The target is a DUF551 domain-containing protein from Alphaproteobacteria: MWQRASTAPFDRDLELAVIDADGEHALVFPCRHILNGWMNAMTRERLDVQPTHWRPWDERHQPLG

The starting antibody Fv, numbered sequentially along each chain: VH: QVQLVQSGAEVKKPGSSVKVSCKASGYTFKFYIISWVRQAPGQGLEYLGYIIPLVSQANYNDKFKGRVTITADKSTSTAYMELSSLRSEDTAVYYCARNRFSSDSSGIDVWGQGTMVTVSS VL: DVVMTQSPLSLPVTLGQPASISCRSSQSLVDSRGNTYLYWFQQRPGQSPRRLIYKASTRSSGVPDRFSGSGSGTDFTLKISRVEAEDVGVYYCMQHLRSPATFGQGTKLEIK

Predicted starting complex, target first:
Amino acid sequence: MWQRASTAPFDRDLELAVIDADGEHALVFPCRHILNGWMNAMTRERLDVQPTHWRPWDERHQPLG
Amino acid sequence: QVQLVQSGAEVKKPGSSVKVSCKASGYTFKFYIISWVRQAPGQGLEYLGYIIPLVSQANYNDKFKGRVTITADKSTSTAYMELSSLRSEDTAVYYCARNRFSSDSSGIDVWGQGTMVTVSS
Amino acid sequence: DVVMTQSPLSLPVTLGQPASISCRSSQSLVDSRGNTYLYWFQQRPGQSPRRLIYKASTRSSGVPDRFSGSGSGTDFTLKISRVEAEDVGVYYCMQHLRSPATFGQGTKLEIK
């Protein structure tokens, strides 16, 4: 389900996660892969995050409502 | 070791405001949501809202109708909850709690020690 | 808001005997991916809550295996196989599939 961040496409909204020893830390908003980074797809602001994994954003799935 | 340390107890008059701090340590602050929950004496738990420190975005329980403001300062790893227009019904212990960013059912996992707020005339 | 209903609200138990707490939600707590957003917390007298169970059935680190969670959809159960004196306190279920997060009323467990 989760795929490694190095394979993230540039052409769609993504769910991004940091998966580490403390578990899975998925961002609760759609994101985009951009040149040399990541951004919030809704606000278009660059994110200060180093995701380890991605999967397609599912518009029906809205964690924390 | 993950720790959330809250500011001390407060006694307030009706109509005033209170601001509770929650200092986090032992983890990367910006990657976790901070939730705020309260508990009136002898009663259950009630959710106030949360903040996403990475993007400074807060979400509030509509029951508080704009009386709650939740903020975070990433440089000090500290979250704040401010409740305005205090009423006697707001007398409670206020907790901050760490909430994971997770789409697979992670929720609140670590709680602060609580801050008693007493509203009396 | 999703309503969480616990039963019983008061649970006197003989030391060493099993205990069972029910939690029911007004909406399914399972998302489109099959994840369940149901949590159990223990609050000992005078203490902050402590997470026992997440994902309906996964024990948190350091939680004894006498605690188990089960259920799916809208009906959930927390079981203690053999109650010990240290288990006294109030137990809460919580959901956070939908905002705001909502809690059950609490179940006060006492040794009789």

All structures and binding outcomes here are computational predictions, and none has been measured.

The first mutant is heavy-chain F101->M, in CDR-H3, where the phenylalanine lies against target H25, A26, L27 and V28. Compared with the starting design, its predicted binding is better, and it becomes the current lead. The methionine has no consistent contact in this model, but heavy-chain L54 shifts from target L27 to V49, and heavy-chain V55 picks up target L27 and L47. Removing the ring may let CDR-H2 settle more comfortably.

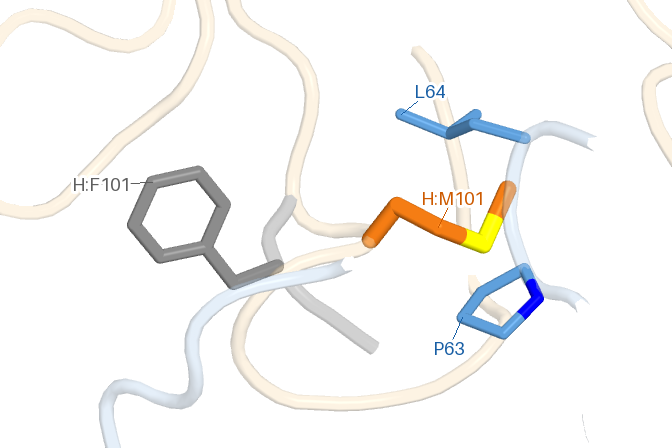
Heavy-chain F101->M near target P63 and L64, with the old binder overlaid on the new pose (old side chain gray, new orange, target blue). Each close-up shows one of several predicted models, with close polar atoms joined by dashes; some don't hold up in repeat predictions, and the text doesn't count them.

Heavy-chain S103->A removes a CDR-H3 hydroxyl from a residue that only grazes target E24. Following this mutation, the antibody is expected to bind about as tightly as the current lead, which stays. Alanine grazes E24 too, suggesting that the hydroxyl adds little in this pose.

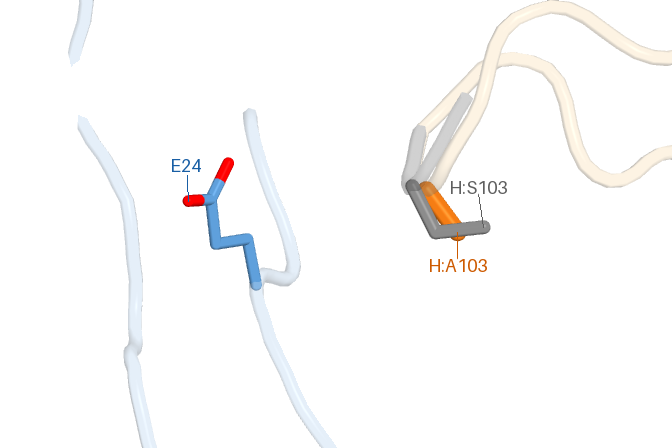
Heavy-chain S103->A beside target E24.

Light-chain L97->I alters a CDR-L3 residue whose backbone hydrogen-bonds to that of target G65. With isoleucine introduced, predicted affinity holds steady, and leucine stays. The bond survives, probably because it does not depend on where the side chain branches.

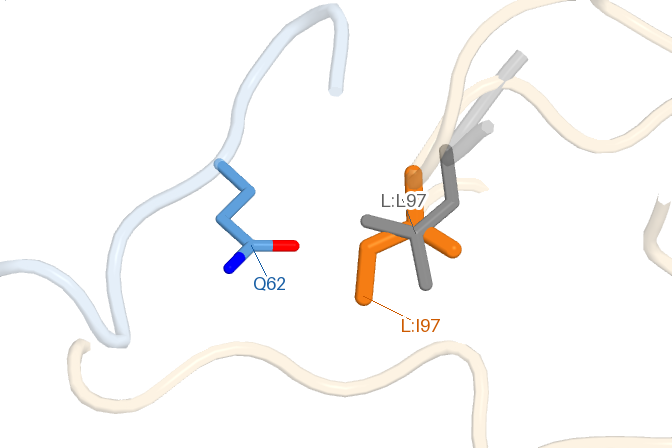
Light-chain L97->I near target Q62.

Light-chain R33->E reverses a charge in CDR-L1. The arginine forms a salt bridge with target E15, rests against and hydrogen-bonds to H61, and sits near the positive R55. This mutant's computed binding is worse than the current lead's. Glutamate keeps a hydrogen bond to H61 but loses the salt bridge and lies close to target D58, likely trading attraction for repulsion.

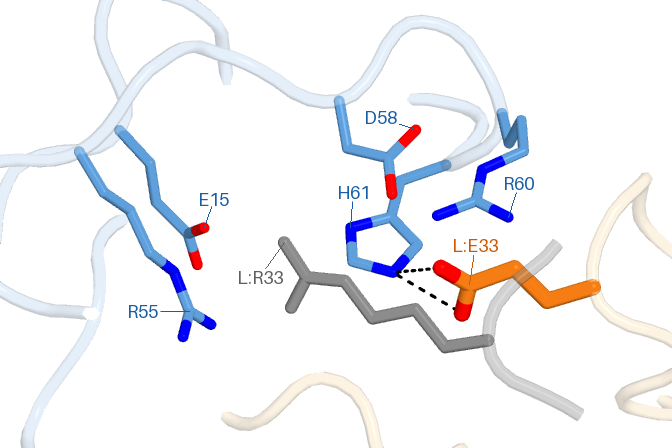
Light-chain R33->E among target E15, R55, D58, R60 and H61.

Light-chain H96->Q replaces a CDR-L3 histidine that leans on target L64. After this mutation, the antibody is predicted to bind less tightly. Glutamine still touches L64 and adds a backbone hydrogen bond to it, but light-chain S99 loses its own bond to that residue. The flat ring may position the target's tail better than a flexible amide does.

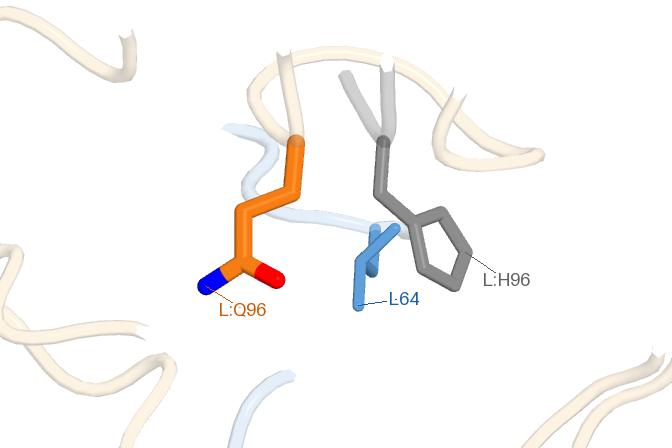
Light-chain H96->Q beside target L64.

Light-chain S32->V changes a CDR-L1 serine that touches target R60 and hydrogen-bonds to D58 and the backbone of H61. With valine in place, modelled affinity rises, making this the current lead. Both hydrogen bonds disappear, and valine nestles against R60 and H61. Nonpolar contact may be worth more here than polar bonds that water can readily replace.

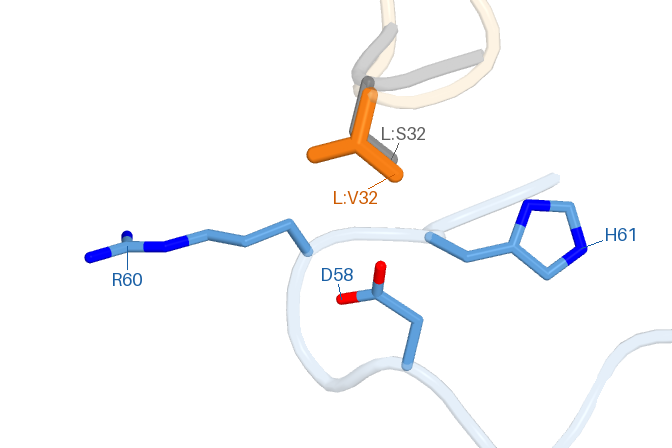
Light-chain S32->V with target D58, R60 and H61.

Light-chain H96->I puts a branched hydrocarbon where the histidine meets target L64. Against the current lead, its predicted binding is far worse. The L64 contact vanishes, and light-chain I96 and S99 hydrogen-bond to the backbone of target G65, while light-chain L97 lets go of it. The tail appears to slip, again suggesting that histidine helps hold it in place.

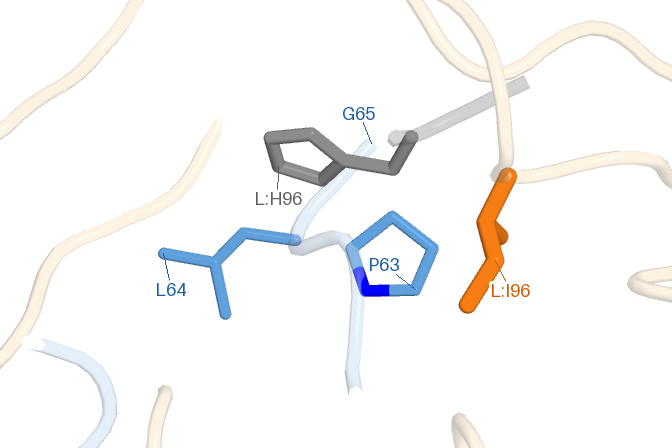
Light-chain H96->I with target P63, L64 and G65.

Light-chain D31->S removes a charge from a CDR-L1 residue that just brushes target H61. The resulting antibody is expected to bind less tightly. Serine makes no lasting contact, and the heavy chain actually gains some, so the contacts do not explain the decline.

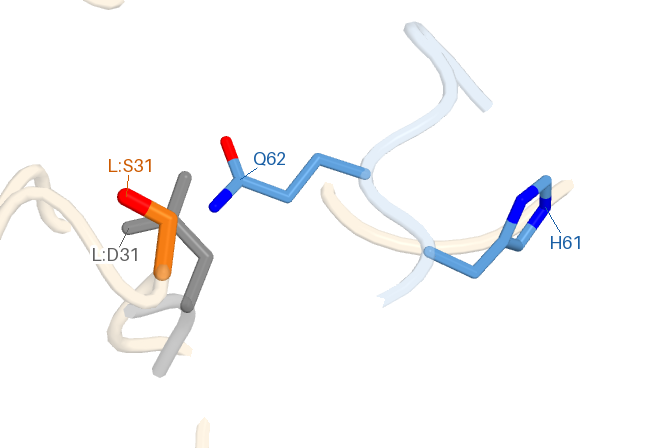
Light-chain D31->S near target H61 and Q62.

Heavy-chain L54->K swaps the CDR-H2 leucine resting on target V49 for lysine. With this mutation, predicted affinity falls sharply. The mutant cannot be placed reliably on the target, so its contacts are unknown. A plausible cause is the cost of pushing a charge into a hydrophobic patch.

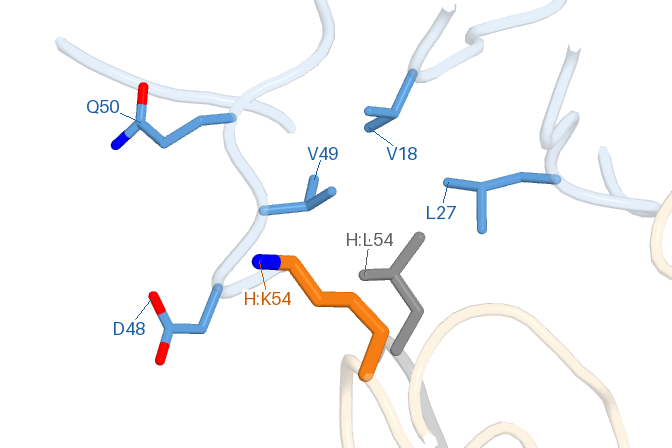
Heavy-chain L54->K overlaid on the earlier pose, with target V18, L27, D48, V49 and Q50.

Light-chain R33->S shortens the side chain that reaches target E15 and H61. Its computed binding is far worse than the current lead's. Serine holds neither partner, and light-chain V32 also loses touch with H61. Since a neutral replacement suffers as well as an acidic one, arginine's own interactions probably matter.

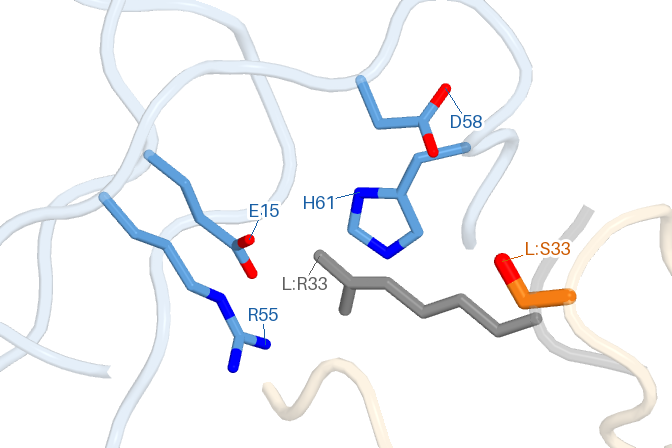
Light-chain R33->S with target E15, R55, D58 and H61.

Heavy-chain T28->Y enlarges a CDR-H1 residue that skims target D22. Following the swap, the antibody is predicted to bind about as tightly as before, so threonine stays. Tyrosine finds no stable partner, which suggests that this position lies at the rim of the interface.

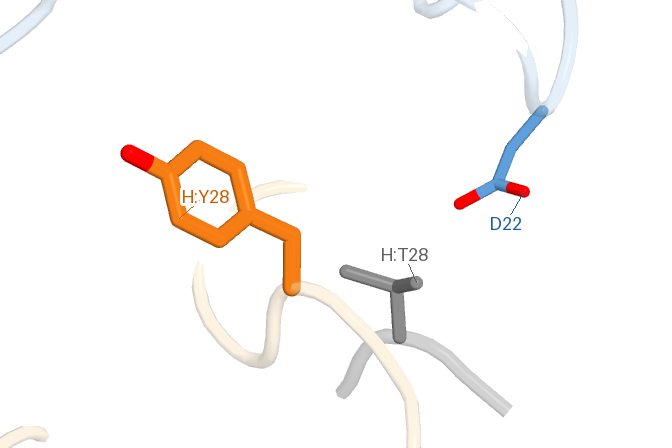
Heavy-chain T28->Y near target D22.

Heavy-chain F31->L replaces a CDR-H1 ring that sits against target V18 and H25. With leucine introduced, predicted affinity rises substantially, and this mutant becomes the current lead. Leucine keeps both contacts. Meanwhile, heavy-chain R100 gains hydrogen bonds to the backbone of target D22 and E24, and heavy-chain S103 gains one to target R55. The smaller side chain may cover the same patch while letting CDR-H3 seat more closely.

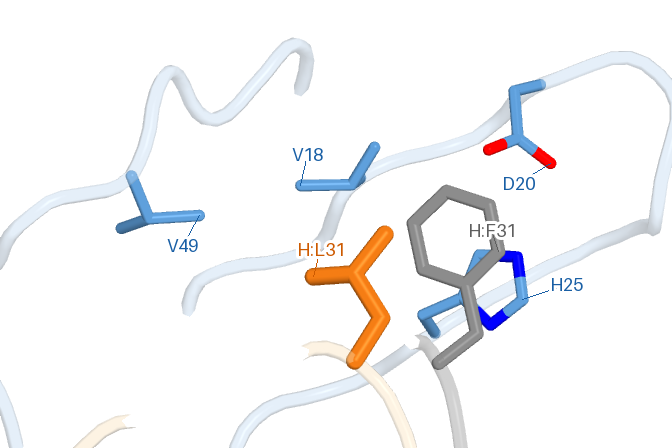
Heavy-chain F31->L with target V18, D20, H25 and V49.

Heavy-chain S102->Y adds bulk in CDR-H3, where serine lightly touches target E24 and A26. Set against the current lead, its modelled binding is far worse. Tyrosine merely brushes target A26 and V28, while heavy-chain R100 and S103 each lose a hydrogen bond to target E24. The ring probably crowds the loop out of position.

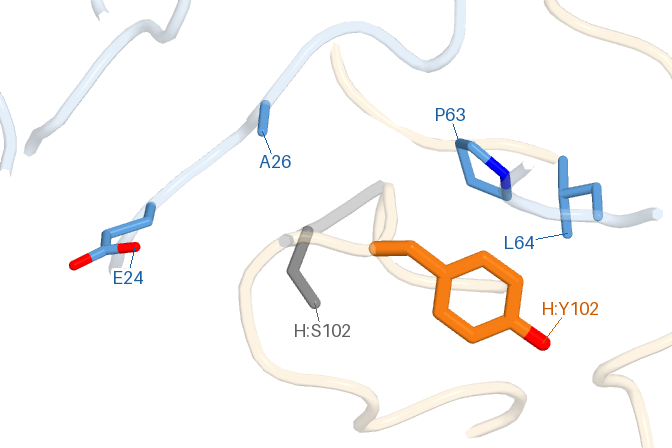
Heavy-chain S102->Y with target E24, A26, P63 and L64.

Heavy-chain M101->Y changes a methionine that now lies against target L27 and V28 and shares a backbone hydrogen bond with A26. This mutant is expected to bind less tightly. Tyrosine keeps that bond and the V28 contact and reaches target H61 and P63, but it leaves L27, and heavy-chain R100 loses its bond to target D22. As with phenylalanine, a ring here may make contacts at its neighbors' expense.

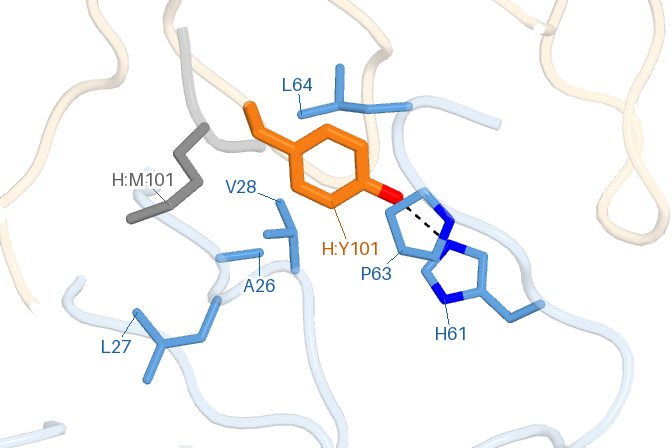
Heavy-chain M101->Y with target A26, L27, V28, H61, P63 and L64.

Light-chain V32->M lengthens the side chain resting on target R60. With methionine there, computed affinity is essentially unchanged, and valine stays. Methionine touches target D58 as well as R60, but heavy-chain R100 loses its bond to the target's E24 backbone, so the effects may cancel.

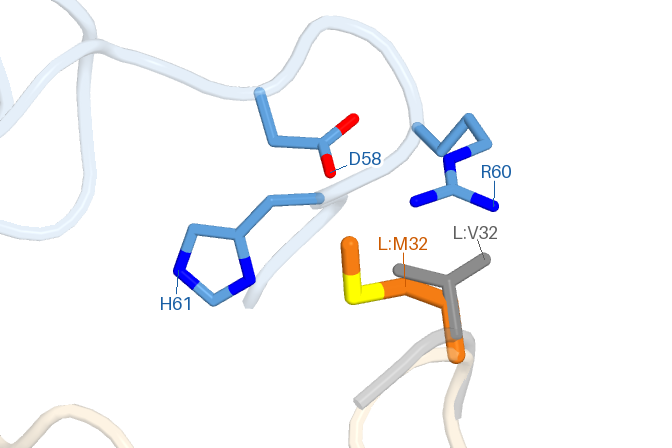
Light-chain V32->M with target D58, R60 and H61.

Heavy-chain I52->Y places a ring in CDR-H2, where isoleucine makes glancing contact with target V28. Its predicted binding is far worse than the current lead's. Tyrosine presses on target V28 and F29, but heavy-chain M101 loses target L27, and the backbone of heavy-chain S103 loses its bond to target E24. The added bulk may pry CDR-H3 from its partners.

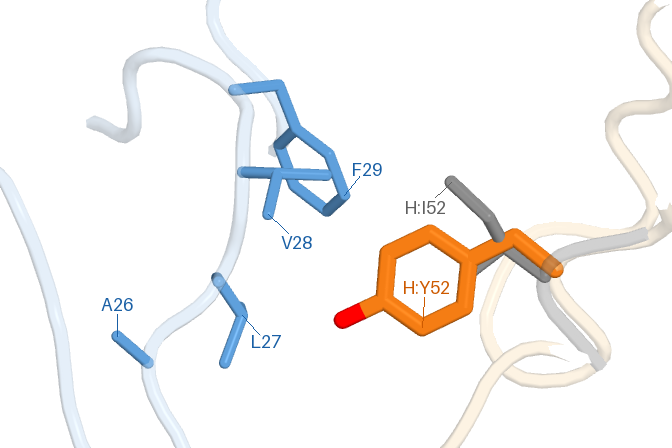
Heavy-chain I52->Y with target A26, L27, V28 and F29.

The best design overall carries heavy-chain F31->L + heavy-chain F101->M + light-chain S32->V. It is predicted to bind far better than the start, with a confidently modelled interface.

Its sequence: VH: QVQLVQSGAEVKKPGSSVKVSCKASGYTFKLYIISWVRQAPGQGLEYLGYIIPLVSQANYNDKFKGRVTITADKSTSTAYMELSSLRSEDTAVYYCARNRMSSDSSGIDVWGQGTMVTVSS VL: DVVMTQSPLSLPVTLGQPASISCRSSQSLVDVRGNTYLYWFQQRPGQSPRRLIYKASTRSSGVPDRFSGSGSGTDFTLKISRVEAEDVGVYYCMQHLRSPATFGQGTKLEIK

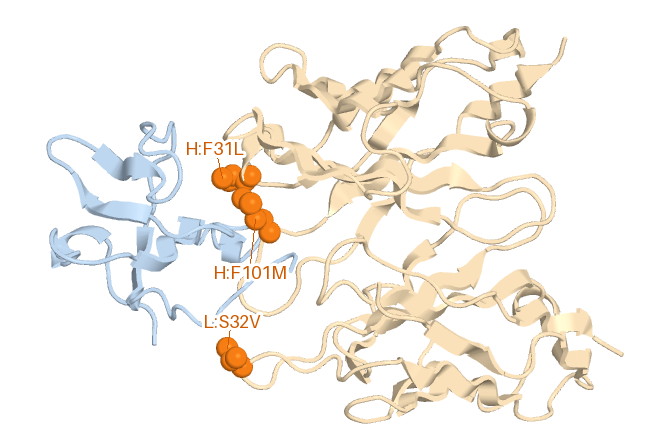
The final complex, with the target pale blue, the antibody pale orange and the mutated side chains as orange spheres.

Against this target, the predictions favor medium-sized nonpolar side chains on the heavy chain: L31 on target V18 and H25, L54 on target L27 and V49, and M101 on target L27 and V28. Beside them, heavy-chain R100 and S103 supply hydrogen bonds to target D22, E24 and R55, apparently helped by a small residue at heavy-chain 102.

On the light chain, they favor arginine at 33 to reach target E15 and H61, valine or methionine at 32 against target R60, and histidine at 96 against target L64. Light-chain D31 is also preferred to serine, for unclear reasons.

The models argue against lysine at heavy-chain 54, against replacing light-chain R33 or H96, and against aromatic rings at heavy-chain 31, 52, 101 and 102, where extra bulk seems to disturb neighboring interactions more than it helps.